Designing a minibinder for a DUF2867 domain-containing protein

Target sequence: MAVEFPEGARLIRAALDRPDYQDAYAMELRPGMPRDPAAWTGVLRDAFPIAARRDGEVLMDVSTAGLDAWASIVVDDTYVILCSSVKTHAWRSRLYWGVVKRVHPFMARLMLARTHRNLDHAARKTG

Starting binder: NKEEEKRERIEKLIRPYRLQARLFKEAAKELREEGGEEAEEDIKEIKEGLLAFADIMIKAVFEPDDEEGIEKALKAKDELKKV

This is the structural model for those sequences.
């Protein structure tokens, strides 16, 4: 479900001054799921470096094509939240983002949902 | 039935890649019509970024053993190469 940036989204707020685009998607934690945000990065960690970590948030640098882009995963007592923050500097990066932003909300939600499903299954096997 | 449900799931998952290719084709057409000699360099750089994004998302969205889904998604992504 789409949400506003949570209070725990501190690293990603600090990463970009005056972003051009932000979104956040939340899913409810189920019993036995990890509270460590890094456990939620999935395959994105292989493609994107972890730039910073704190209790309850991990920040990934997802910049590409002249675009300043950041993603964070925030985990609190109730939700896991995938946050994105984007700033464009050149007209070419605005064109790139203009295409990607049309599909980004759908792809981001699918990715979070797959990770949520896989971690739910893993938690059930150990419980 | 199970075949229909699987087909619908795969179609939902590949639709974003088709949309991305269509939108970029339209944008590239406009760049070529208005751009000078720099237009093809710009299109190449943006295309490379879109292909890399699509590759990451296919790995992130599809289970590794979903060979049919991955194949269809890669085919849909390859429409970007025709731009």
């Amino acid at each position: 479900m789409a949400v506003e940036f949570p209070e725990g989204a501190r690293l990603i707020r600090a990463a970009l001054d005056r972003p051009d685009y932000q979104d956040a998607y939340a899913m409810e934690l189920r019993p036995g799921m990890p509270r460590d945000p890094a456990a939620w990065t999935g395959v994105l960690r292989d493609a994107f470096p972890i730039a910073a970590r704190r209790d309850g948030e991990v920040l990934m640098d997802v910049s590409t094509a002249g675009l300043d882009a950041w993603a964070s995963i925030v985990v609190d007592d109730t939700y896991v939240i995938l946050c994105s923050s984007v700033k464009t500097h050149a007209w070419r990066s605005r064109l790139y983002w203009g295409v990607v932003k049309r599909v980004h909300p759908f792809m981001a939600r699918l990715m979070l949902a797959r990770t949520h499903r896989n971690l739910d299954h893993a938690a059930r096997k150990t419980g | 039935n199970k075949e229909e449900e699987k087909r619908e799931r795969i179609e939902k998952l590949i639709r974003p890649y088709r949309l991305q290719a269509r939108l970029f084709k339209e944008a590239a057409k406009e760049l070529r019509e208005e751009g000078g000699e720099e237009a093809e360099e710009d299109i190449k750089e943006i295309k490379e970024g879109l292909l890399a994004f699509a590759d990451i998302m296919i790995k992130a969205v599809f289970e590794p053993d979903d060979e049919e889904g991955i194949e269809k998604a890669l085919k849909a992504k390859d429409e970007l190469k025709k731009v």

The structures here are computed rather than measured, so every effect on binding is a prediction.

1. Q: Is predicted binding better after the binder edit K59S, or not? A: Not. It's worse. Lys59, in the binder's second helix, hydrogen-bonds through its backbone to target Arg114. Serine keeps that backbone but favors helices less, which may matter. The variant has no reliable placement on the target, so the cause stays open.

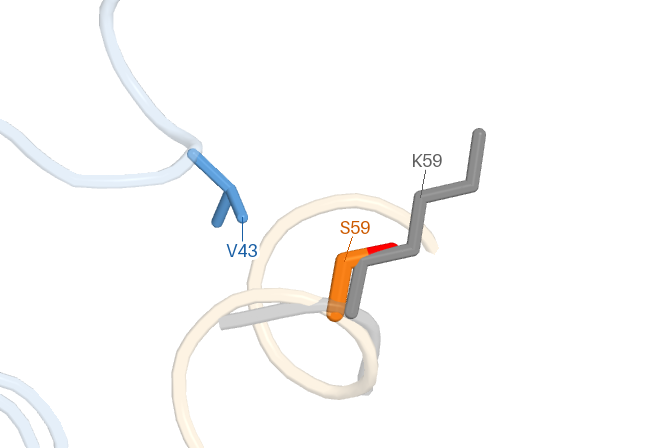
K59S beside target Val43, with the old side chain gray, the new one orange and target residues blue. These views use one predicted model apiece and draw its polar contacts as dashes; a bond that most other predictions lack is treated as absent in the text.

2. Q: Is the D42W variant expected to keep, gain or lose binding? A: Likely to keep it. Asp42, in the binder's second helix, touches target Trp91 and forms a salt bridge with Arg92. Tryptophan retains only the Trp91 contact, and binder Pro16 loses target Val103. Aromatic packing may offset these losses, but the edit is not kept.

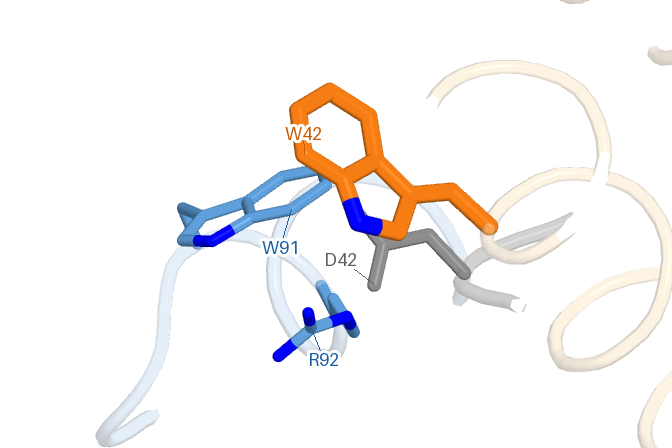
D42W with target Trp91 and Arg92.

3. Q: Can the F62D variant out-bind the best design so far? A: No, it is predicted to fall short. Binder loop residue Phe62 makes a backbone hydrogen bond to target Arg114. Aspartate might seem suited to an arginine neighbor, but this variant's position on the target is uncertain, and contacts cannot explain the loss.

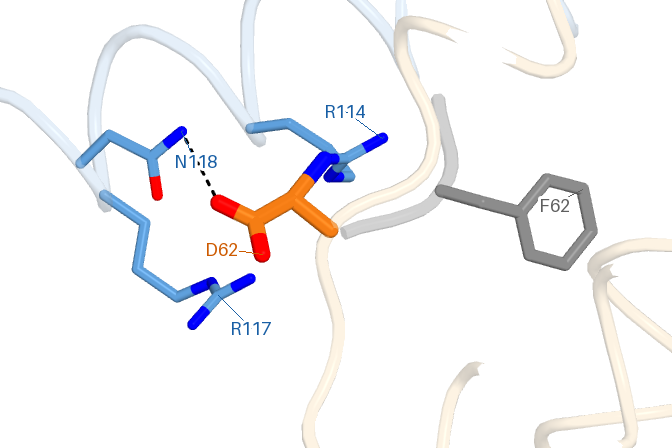
F62D near target Arg114, Arg117 and Asn118.

4. Q: Does E63P improve modelled binding? A: No, it is a regression. From the binder's loop, Glu63 forms salt bridges with target Arg114 and Arg117 and a hydrogen bond with Asn118. The proline variant yields no dependable complex, plausibly because the negative charge that pairs with those arginines is gone.

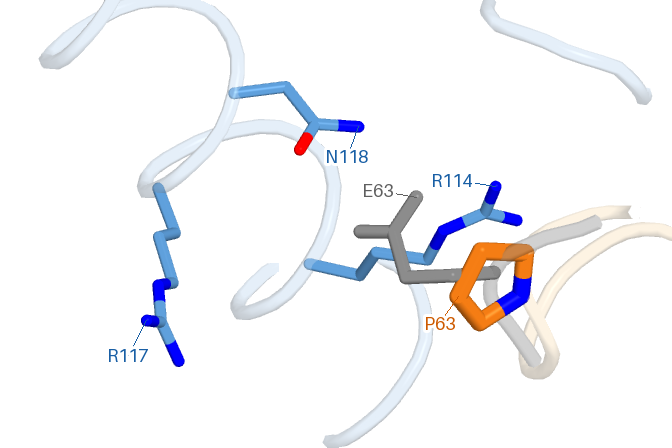
E63P with target Arg114, Arg117 and Asn118.

5. Q: Does F53Y push predicted affinity up or down? A: Up. Phe53, in the binder's second helix, rests against target Val100 and Met107. Tyrosine keeps Val100 and gives up Met107, while binder Gln20 gains contact with target Val103. The added hydroxyl may shift the ring and let the helices settle differently. F53Y is carried forward.

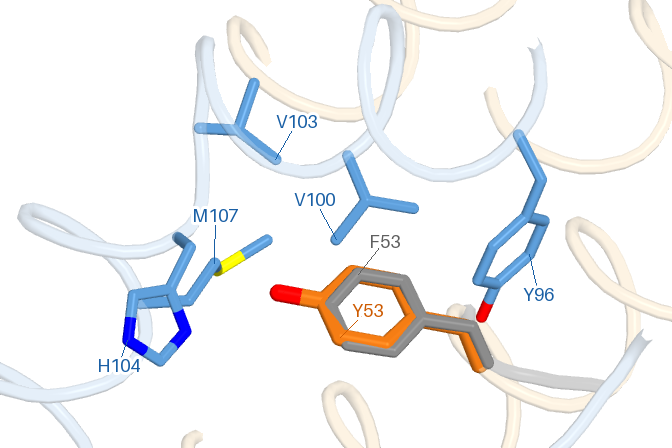
F53Y among target Tyr96, Val100, Val103, His104 and Met107.

6. Q: Will the target be bound less tightly after L50F? A: Yes, far less tightly, the prediction says. Leu50, in the binder's second helix, fits against target Tyr96 and Val99. With phenylalanine the binder cannot be placed with confidence, suggesting that the rigid ring is too bulky for this spot.

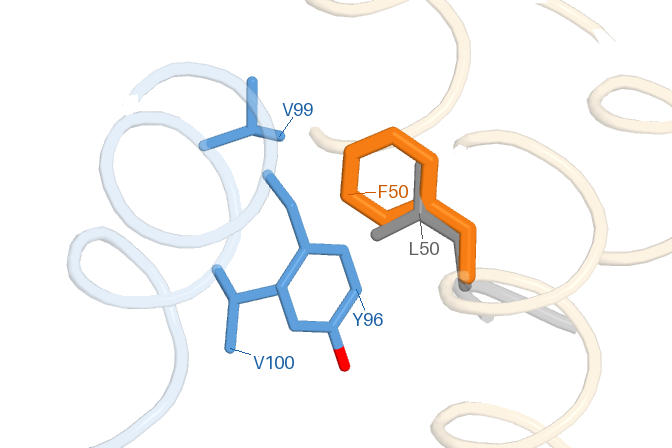
L50F with target Tyr96, Val99 and Val100.

7. Q: Is computed binding better after A60W, or not? A: Not. It's much worse. Ala60, near the end of the binder's second helix, touches target Met111 and makes a backbone hydrogen bond to Arg114. Tryptophan keeps both and also reaches target Val43 and Leu44. These contacts do not explain the drop, though crowding is possible.

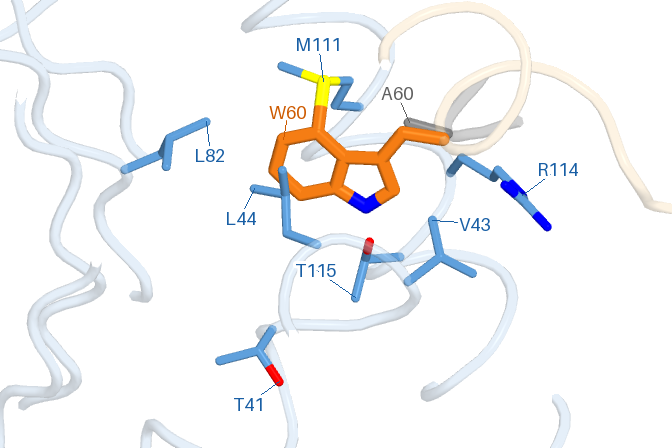
A60W among target residues including Val43, Leu44, Met111 and Arg114.

8. Q: Should we expect P16I to keep, gain or lose binding? A: It is likely to lose a great deal. Pro16, in the binder's first helix, nestles against target Val103, Phe106 and Met107. Isoleucine is also nonpolar, yet no convincing bound arrangement emerges. Proline's compact shape, or its effect on the helix, may be what counts.

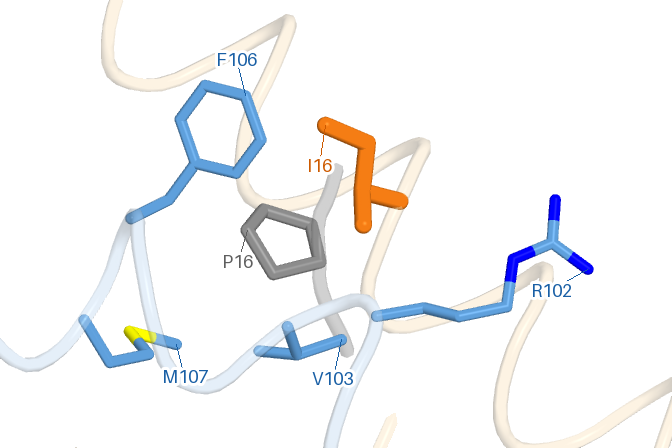
P16I with target Arg102, Val103, Phe106 and Met107.

9. Q: Can the P16V variant out-bind the best design so far? A: No, it is predicted to fall far short. Binder Pro16's fit against target Val103, Phe106 and Met107 again gives way to an uncertain complex. Valine is smaller than the previous round's isoleucine, so proline's ring geometry seems to matter more than size alone.

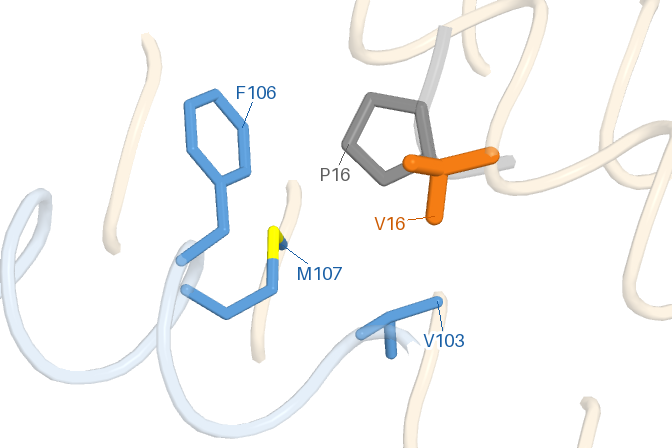
P16V with target Val103, Phe106 and Met107.

10. Q: Does E63L represent an improvement in predicted binding? A: No, a large regression. In the best design so far, loop residue Glu63 lies against target Arg114 and forms a salt bridge with it. Leucine offers similar bulk without charge, and the binder's placement becomes unreliable. Together with E63P, this suggests that the carboxylate matters.

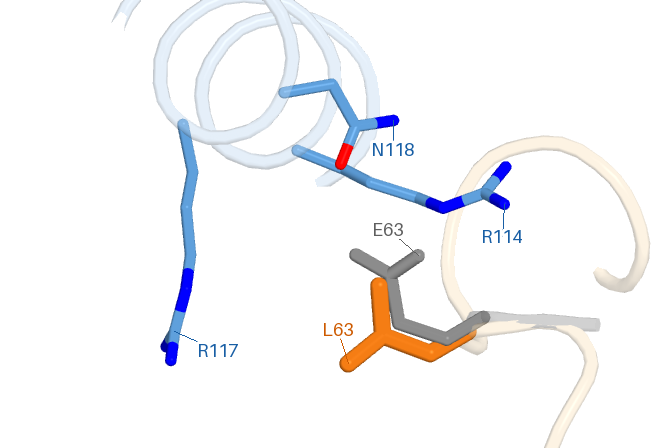
E63L near target Arg114, Arg117 and Asn118.

11. Q: Does Y53N move computed affinity up or down? A: Down. Binder Tyr53 presses against target Val100, whereas asparagine only grazes Val100 and Tyr96. The short, polar side chain probably leaves empty the space that an aromatic ring fills.

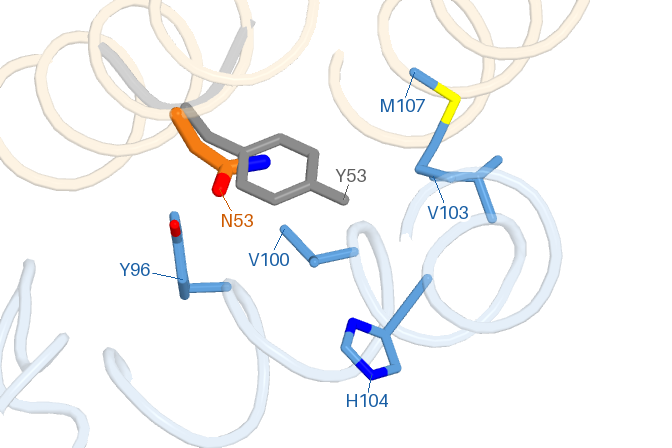
Y53N among target Tyr96, Val100, Val103, His104 and Met107.

12. Q: Is the target expected to be held less tightly after V61W? A: Yes, much less tightly. Val61 ends the binder's second helix and touches target Leu110. The tryptophan variant gives no trustworthy complex, perhaps because the large ring has too little room.

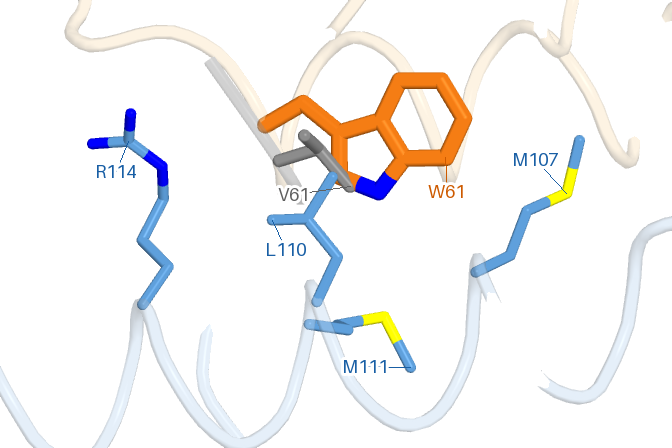
V61W with target Met107, Leu110, Met111 and Arg114.

13. Q: Is predicted binding better after Q20I, or not? A: Better, yes, and by a wide margin. In the binder's first helix, both Gln20 and its replacement contact target Val99 and Val103. Isoleucine, however, offers these valines hydrocarbon in place of a polar amide, which is probably costly to bury. Binder Tyr53 also gains contact with target Val103. Q20I is kept alongside F53Y.

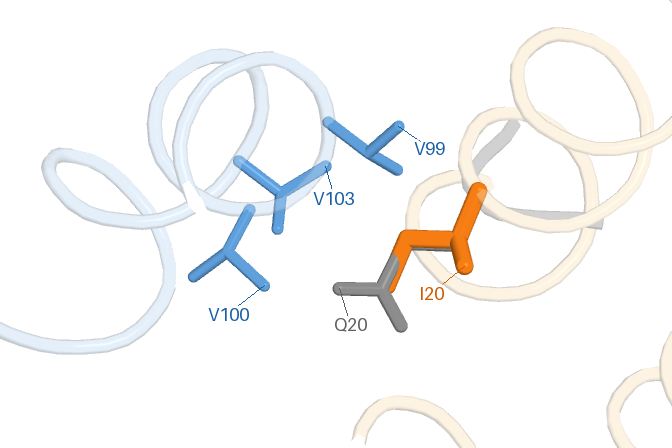
Q20I with target Val99, Val100 and Val103.

14. Q: Is the G49P variant expected to keep, gain or lose binding? A: Likely to gain. Gly49, in the binder's second helix, only brushes target Tyr96, while proline sits against it. Binder Met57 gains contact with target Met111, and binder Asp42 loses its packing against target Arg92. Proline often disrupts helices, but here its fit to the aromatic ring may outweigh that cost. G49P is carried forward too.

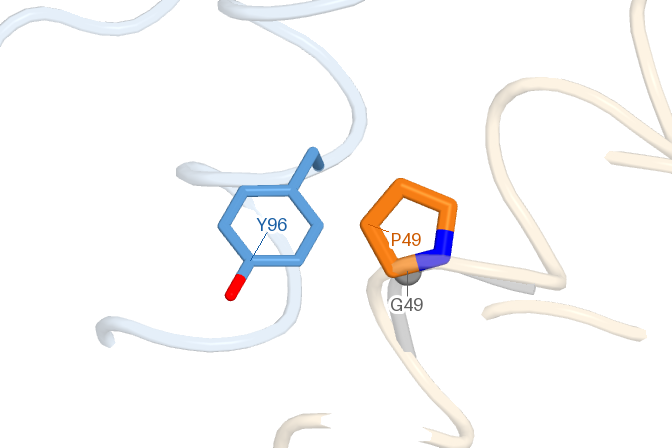
G49P beside target Tyr96.

15. Q: Can the P49I variant out-bind the best design so far? A: No, its modelled binding falls far short. Like proline, isoleucine contacts target Tyr96, but binder Ile56 loses target Ala47 and binder Met57 loses target Met111. Its bulk, or the loss of proline's backbone constraint, may displace the rest of the helix.

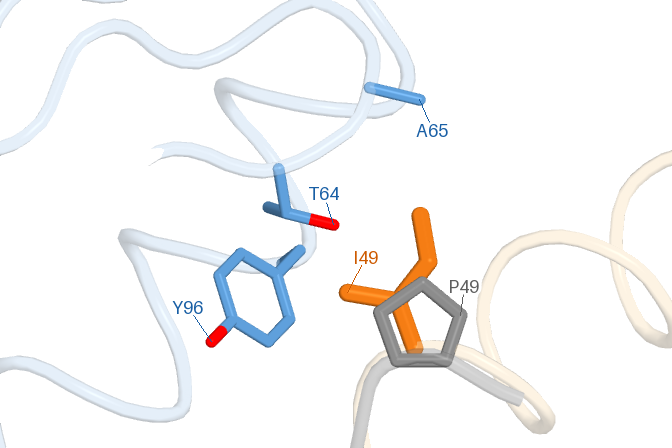
P49I with target Thr64, Ala65 and Tyr96.

16. Q: Does A60D improve predicted binding? A: No, it is a large regression. Aspartate keeps binder Ala60's contact with target Met111 and backbone bond to Arg114, and adds target Val43. The neighboring backbone bond to Arg114 moves from binder Lys59 to Val61. A charge among nonpolar groups is probably costly, and together with A60W this suggests a site suited to a small, nonpolar residue.

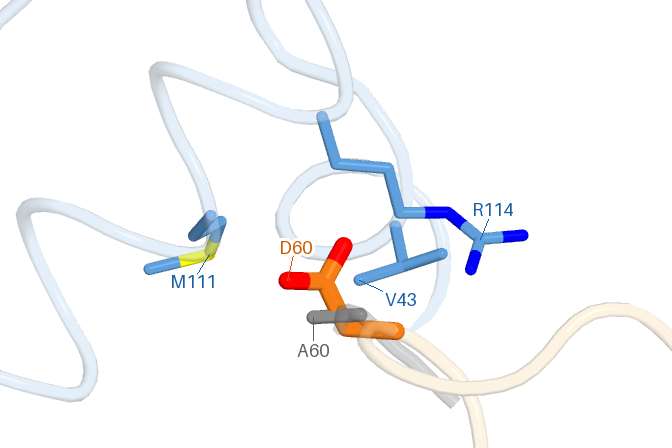
A60D with target Val43, Met111 and Arg114.

The best design overall carries Q20I, G49P and F53Y. It is predicted to bind far better than the start, and its interface is modelled with confidence.

Final binder: NKEEEKRERIEKLIRPYRLIARLFKEAAKELREEGGEEAEEDIKEIKEPLLAYADIMIKAVFEPDDEEGIEKALKAKDELKKV

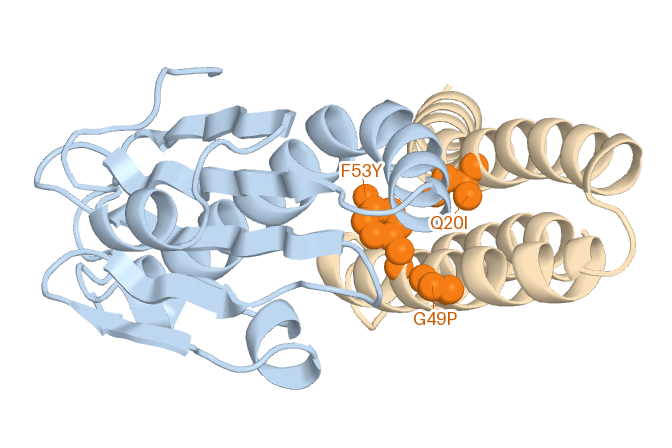
The whole final complex, with the target pale blue, the binder pale orange and the side chains that differ from the start as orange spheres.

What does this target want from a binder? The predictions favor closely fitted nonpolar side chains along the target's helical surface from Trp91 to Met111. On the binder's first helix, that means isoleucine at 20, facing target Val99 and Val103, and proline at 16, against target Val103, Phe106 and Met107. On the second helix, they favor proline at 49 and leucine at 50 beside target Tyr96, an aromatic ring at 53, preferably tyrosine, and compact alanine and valine at 60 and 61 near target Leu110 and Met111.

At the polar edge, the predictions favor glutamate at binder position 63 to pair with target Arg114 and Arg117. They also favor retaining binder Lys59 and Phe62, even though these bond to Arg114 through the backbone. Binder position 42 is more forgiving, accepting aspartate or tryptophan. The binder edits to avoid, by these predictions, are large rings at 50, 60 or 61, isoleucine or valine at 16, isoleucine at 49, polar amides at 20 or 53, aspartate at 60 or 62, and loss of the charge at 63.